# Interface substitutions in a nanobody against a TfoX N-terminal domain-containing protein

The target was a bacterial TfoX N-terminal domain-containing protein.

Target sequence: MAEPYLERLVTMVGGARPKTSRGVRLQCRHFFSGAALYANGTICASLTPVGFAVKLSQESRAALLRDGRGKPLRYFEGGPIKKEYVLLSAAVLAEPAAVRAFLRESIRYATSGRQTRPTRR

Starting nanobody, numbered sequentially along the chain: QVQLQESGGGLVQAGGSLRLSCAASGTISRIESTGWYRQAPGKEREFVATITSGGGTYYADSVKGRFTISRDNAKNTVYLQMNSLKPEDTAVYYCAVLLVRGTSTITLEDYWGQGTQVTVSS

This is the structural model for those sequences.
């Protein structure tokens, strides 16, 4: 497992400082040949040799694909397109404010249906 | 346990300057970043600035060019220099540290200060 990707991802999250709601736990773990960010156990982003990818709504992904700020994600040559993600372009990655915004959006998306445990009856 | 002590808030006229300080103490394993956030009455807490363990700095668009975040490692203190202050900067300012724990699964934990009031009069 590539240790540099885990450290790089932690640094990206630290620099972005995504605002999190109370009850959102952020964790970074090894993932394929890189690392992934989890919000309350749901994966929301990955940093691997193919680049930095984020889970986003269908509308957000479509916009990024249309304007070239994102590309379809394959984790390896000949593998399936991971439709729930978009691979962010090098131009986007060069702008820290953009990375922060997409990371925040991805965390919100990943946790929108995964709230802090509801009160049980 | 991490304790954060904020200072430097107060009342200042528009166009003026303030420097906020956030001193961290206690059991500190690994600080990945220290940031400043602010909350105006009736609004959500918003990001202002952060400085990472590697020295990278990041700012909200509304404060770029006016605010500067810096760190004094010898004092374990992070500063926010606020210049050209506007009435819109009026808020409670919070310092927060992001601690990282673990090795194979890295947990990121926020610890927050109590806040310091900044009031900018017109």
């Amino acid at each position: 497992m590539a240790e540099p990707y885990l450290e790089r991802l932690v640094t990206m999250v630290g620099g972005a400082r995504p605002k999190t709601s109370r009850g959102v736990r952020l964790q970074c773990r090894h993932f394929f040949s890189g690392a992934a960010l989890y919000a309350n156990g749901t994966i929301c982003a990955s940093l691997t040799p193919v680049g930095f990818a984020v889970k986003l709504s269908q509308e957000s992904r479509a916009a990024l694909l249309r304007d070239g700020r994102g590309k379809p994600l394959r984790y390896f040559e000949g593998g399936p397109i991971k439709k729930e993600y978009v691979l962010l372009s090098a131009a986007v990655l060069a702008e820290p404010a953009a990375v922060r915004a997409f990371l925040r959006e991805s965390i919100r998306y990943a946790t929108s249906g995964r709230q802090t445990r509801p009160t049980r009856r | 346990q991490v304790q954060l002590q904020e200072s430097g808030g107060g009342l200042v006229q528009a166009g003026g300057s303030l420097r906020l300080s956030c001193a961290a103490s206690g059991t500190i394993s690994r600080i990945e970043s220290t940031g400043w956030y602010r909350q105006a009455p009736g609004k959500e807490r918003e990001f202002v600035a952060t400085i990472t363990s590697g020295g990278g700095t990041y700012y909200a668009d509304s404060v770029k060019g006016r605010f500067t975040i810096s760190r004094d490692n010898a004092k374990n203190t992070v500063y926010l220099q606020m210049n050209s202050l506007k009435p819109e900067d009026t808020a409670v300012y919070y310092c927060a540290v992001l601690l990282v724990r673990g090795t194979s699964t890295i947990t990121l934990e926020d610890y927050w200060g109590q806040g310091t009031q900044v009031t900018v009069s017109s």

All structures and binding effects described here were computed, not measured.

## CDR1 and CDR3 around target V10, G14 and R17

The first mutant, E32Y with R101G, ranked far worse than the starting design. In the binder's CDR1, E32 had rested against target helix residue V10, whereas binder R101 had no consistent partner. The mutant could not be placed reliably on the target, leaving the responsible substitution unidentified.

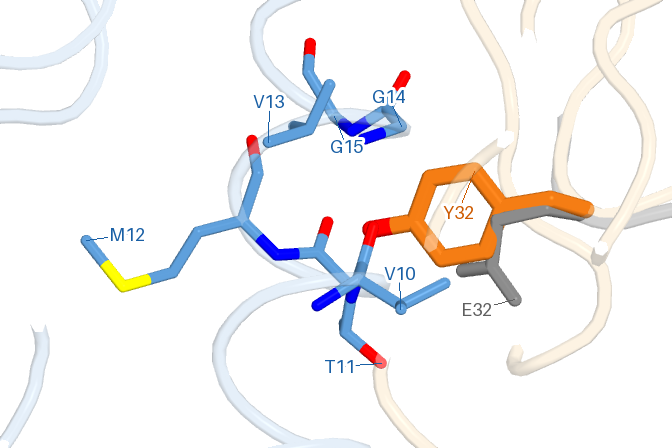
E32Y, overlaid on the earlier pose near target V10, T11 and G14, with the old side chain gray, the new one orange and target residues blue. Throughout, dashed lines are the polar contacts of just the one model drawn; the text counts only contacts that most of the models share.

The CDR1 pair S33I and G35S was predicted to weaken binding greatly. Binder S33 had hydrogen-bonded to target R17 and the backbone of target G14, while binder G35 only grazed that arginine. No dependable binding mode remained. Isoleucine is bulkier than serine and lacks its hydroxyl, a plausible cause, although G35S may have contributed.

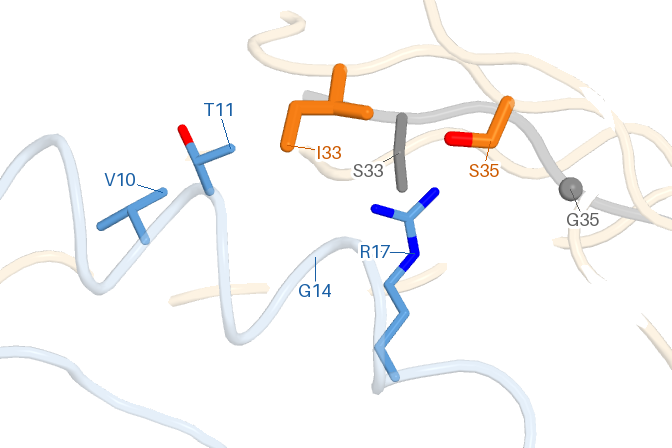
S33I and G35S beside target V10, T11, G14 and R17.

Combining G35S with D110N underperformed the starting design in silico. Binder D110, in CDR3, had formed a salt bridge with target R17; the neutral asparagine merely brushed target P18 and T20. Binder position 35 remained marginal, and binder S33 and A96 lost their hydrogen bonds to the arginine, suggesting that the charge had helped hold it in place.

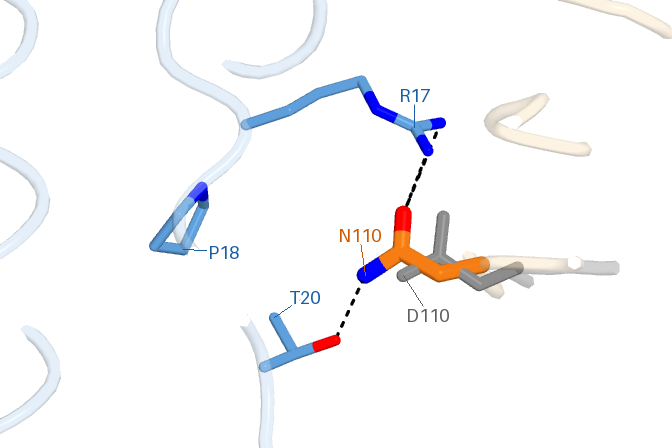
D110N with target R17, P18 and T20.

Together, L98E and T107L in CDR3 were predicted to destabilize the complex severely. Binder L98 had lain against target R17, and binder T107 had hydrogen-bonded to target strand residue Q27. Although glutamate might in principle pair with arginine, no credible pose emerged. Losing either the nonpolar packing or the hydrogen bond could have been responsible.

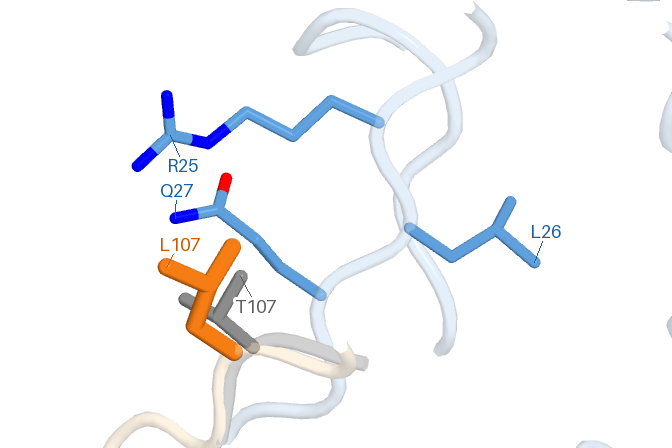
T107L alongside target R25, L26 and Q27.

## CDR2 and CDR3 along the target helix and strand

The E32L and Y58Q mutant ranked about level with the starting design, which remained the running best. Binder L32 touched target G14 as well as V10. In CDR2, Q58 exchanged tyrosine's packing against target G15 and P96 for hydrogen bonds to target R100, R104 and the G15 backbone. Binder S33 lost its contacts, perhaps offsetting these gains.

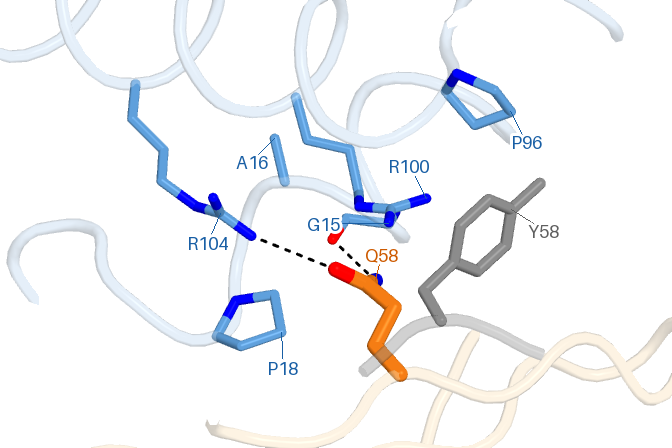
Y58Q among target G15, P96, R100 and R104.

T52L with I106F was predicted to strengthen binding, and this mutant became the running best. In CDR2, L52 settled against target G14 and G15, which threonine had scarcely reached. In CDR3, F106 preserved the packing with target L6 and V10 and the backbone hydrogen bond to target C28. Among other shifts, binder R30 gained a salt bridge to target E7, while binder Y37 lost a hydrogen bond to target R17. Glycines leave a helix surface exposed, and leucine may have covered it better, but neither substitution was tested alone.

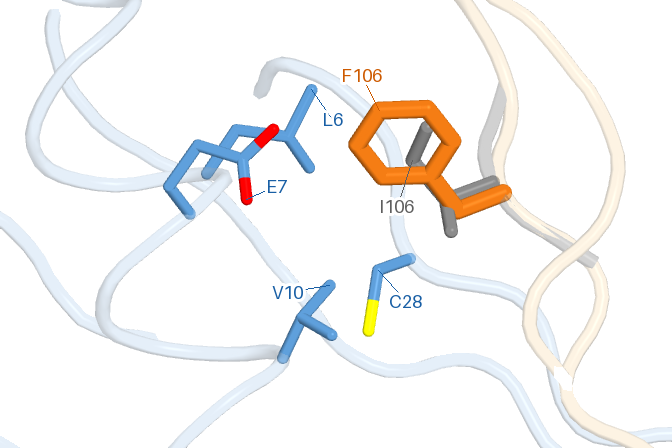
I106F with target L6, E7, V10 and C28.

On this new background, D110V ranked far worse. Valine could not reproduce the aspartate's salt bridge to target R17, and the binder's placement became uncertain. Together with the earlier D110N mutant, this pointed to a need for negative charge here.

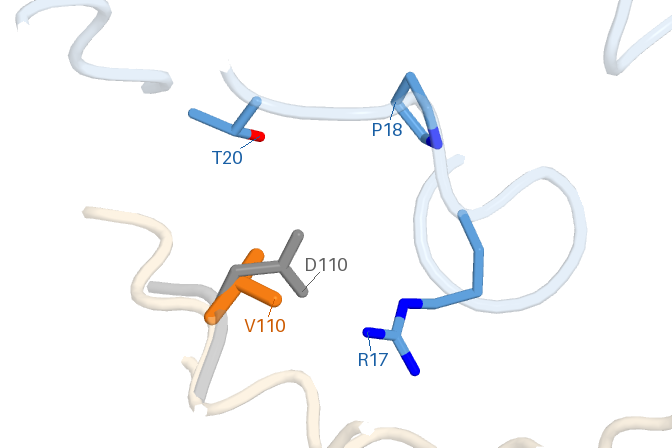
D110V, overlaid on the earlier pose near target R17, P18 and T20.

E32L paired with F106V underperformed the running best in silico by a wide margin. Binder L32 gave up glutamate's hydrogen bond to target T11 and reached target G14. Binder V106 retained phenylalanine's partners, but packing was lost between binder S33 and target G14, and between binder L98 and target V13. The small valine may have filled its site poorly, though its effect could not be separated from that of E32L.

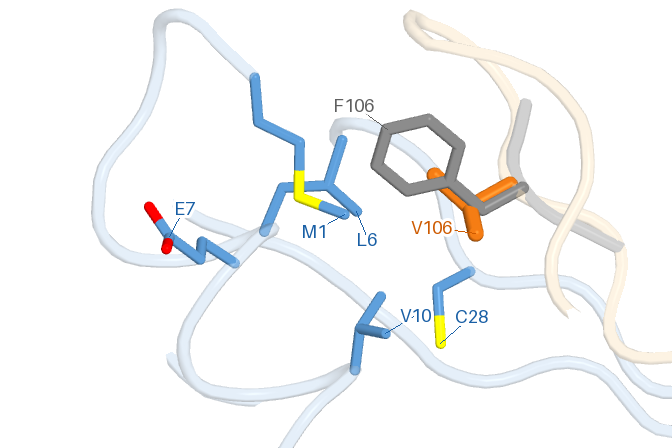
F106V facing target L6, E7, V10 and C28.

A large predicted weakening of binding followed L108R. This CDR3 leucine had nestled against target V13 and L26 while pairing with the latter's backbone. The mutant had no convincing pose, probably because a charged group was poorly tolerated among these hydrophobic residues.

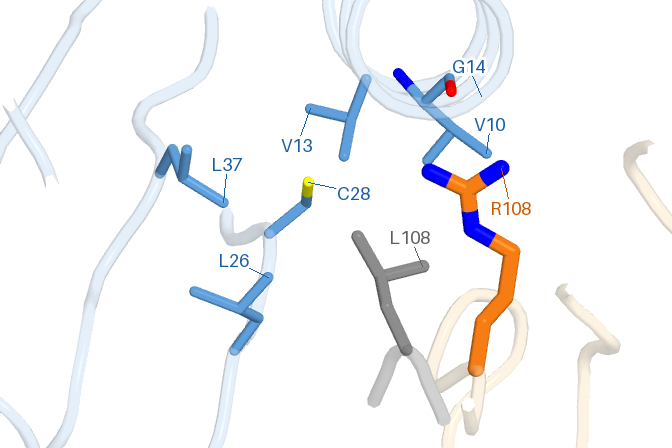
L108R, overlaid on the earlier pose near target V10, V13, L26 and L37.

T50N with F106W ranked worse than the running best. In CDR2, N50 hydrogen-bonded to the backbone of target G14 and G15, which threonine had only skimmed, and binder W106 added target E7 to the existing partners. Since contacts were gained, they did not explain the decline.

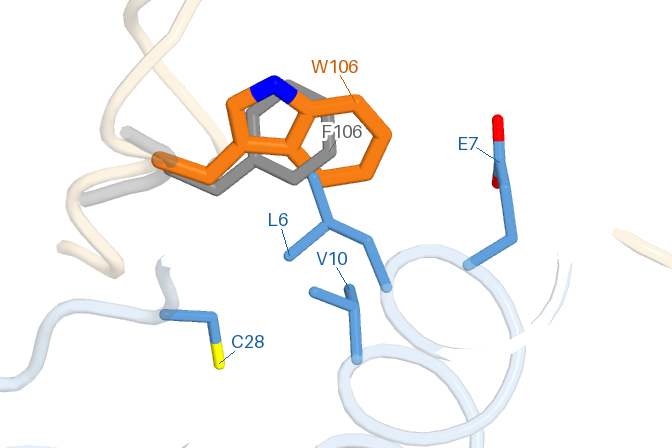
F106W next to target L6, E7, V10 and C28.

## CDR1 and CDR2 opposite target G14 and G15

S33V alone was predicted to destabilize the complex markedly. In the running best, binder S33 sat against target G14 and hydrogen-bonded to its backbone. With valine, no trustworthy arrangement was found, consistent with the earlier isoleucine mutant and with limited room for a branched side chain.

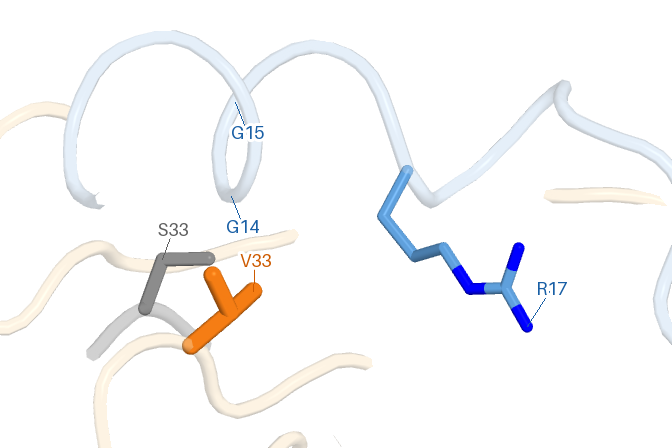
S33V with target G14, G15 and R17.

The L52F mutant ranked far worse than the running best. Binder L52 had covered target G14 and G15, whereas phenylalanine left the pose unresolved. As both residues are hydrophobic, the ring's size or rigidity was the likelier problem.

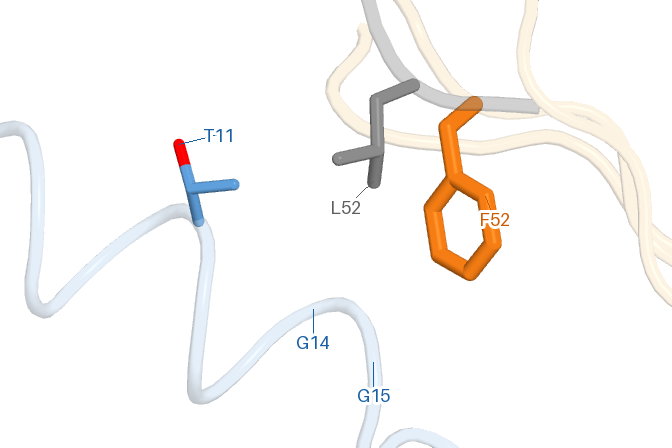
L52F opposite target T11, G14 and G15.

In silico, S33E underperformed heavily. It replaced the serine that bonded to the backbone of target G14, and no reliable complex resulted despite the positive target R17 nearby. Every larger residue tried here, nonpolar or charged, had thus fared badly, suggesting a steric limit.

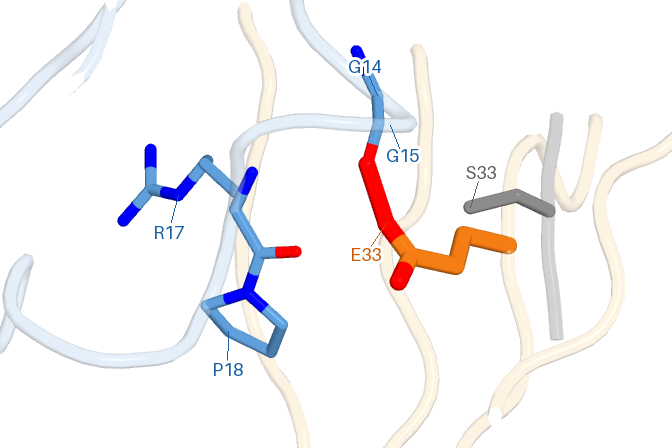
S33E near target G14, G15, R17 and P18.

## CDR2 position 58 and the CDR3 hydrophobic contacts

Y58D with F106L outperformed the running best in silico, and both substitutions were carried forward. Binder D58 traded packing against target G15 and P96 for salt bridges with target K19 and R104. Binder L106 kept phenylalanine's contacts with target L6, V10 and C28. Elsewhere, binder T107 regained packing against target Q27, while binder S33 parted from target G14 and binder F47 from target R100. Charge complementarity was a plausible contributor, but the benefit could be assigned only to the pair.

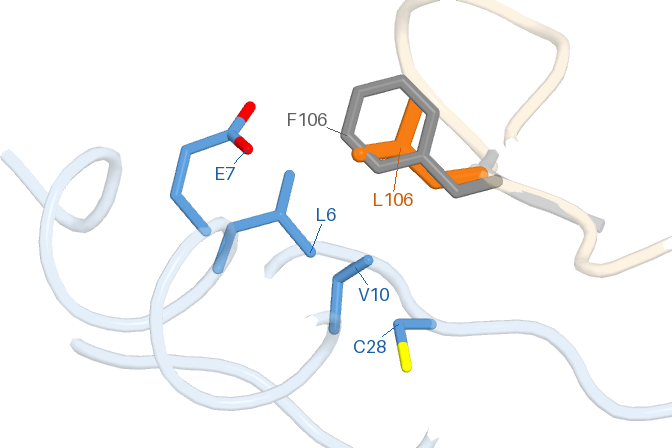
F106L beside target L6, E7, V10 and C28.

Added to that design, L108F was predicted to stabilize the complex and was retained. Binder F108 kept leucine's packing with target V13 and L26 and its backbone hydrogen bond, while also reaching target V10 and G14. The ring appeared to fill more of the hydrophobic site between helix and strand, in keeping with the poor result for arginine.

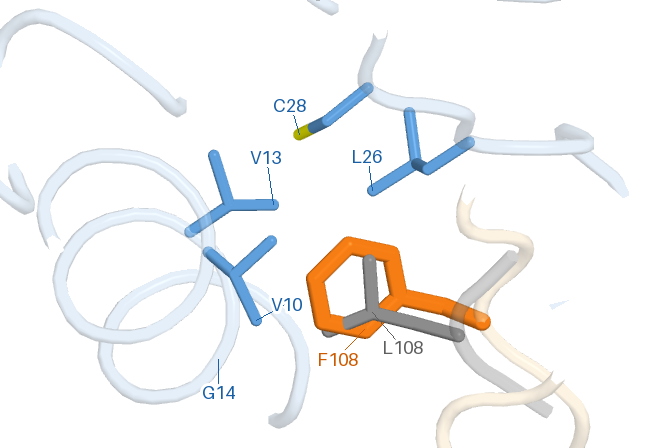
L108F among target V10, V13, G14, L26 and C28.

## The interface as a whole

The best design overall carried T52L, Y58D, I106L and L108F. It ranked far better than the starting nanobody, and its interface was predicted with confidence.

Final sequence: QVQLQESGGGLVQAGGSLRLSCAASGTISRIESTGWYRQAPGKEREFVATILSGGGTDYADSVKGRFTISRDNAKNTVYLQMNSLKPEDTAVYYCAVLLVRGTSTLTFEDYWGQGTQVTVSS

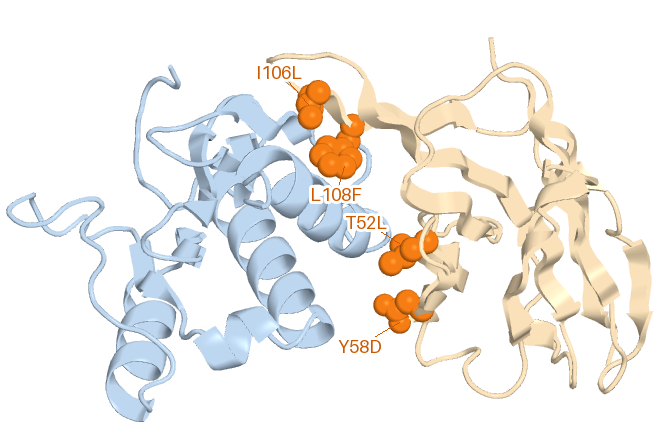
The final complex, with the target pale blue, the binder pale orange and side chains differing from the start as orange spheres.

The predictions favored a CDR3 that paired its backbone with target L26 and C28 and presented hydrophobic side chains to the adjacent helix. Phenylalanine at binder position 108 was the only gain shown in isolation. Leucine or phenylalanine at binder position 106 accompanied improvements, whereas valine and tryptophan accompanied declines, always alongside another substitution. Acidic binder residues complemented the target's basic loop, with D110 pairing with target R17 and R22, and D58 with target K19, in the final model. That model also placed binder L52 over target G15, binder L98 against target R17 and binder T107 against target Q27.

The predictions disfavored removing the binder's charge at 110, introducing arginine at 108 or placing phenylalanine at 52. They also favored keeping the small serine at binder position 33, although its contacts were absent from the final model. Additional contacts did not by themselves ensure a better rank; side-chain size and charge appeared to need a close match to each site.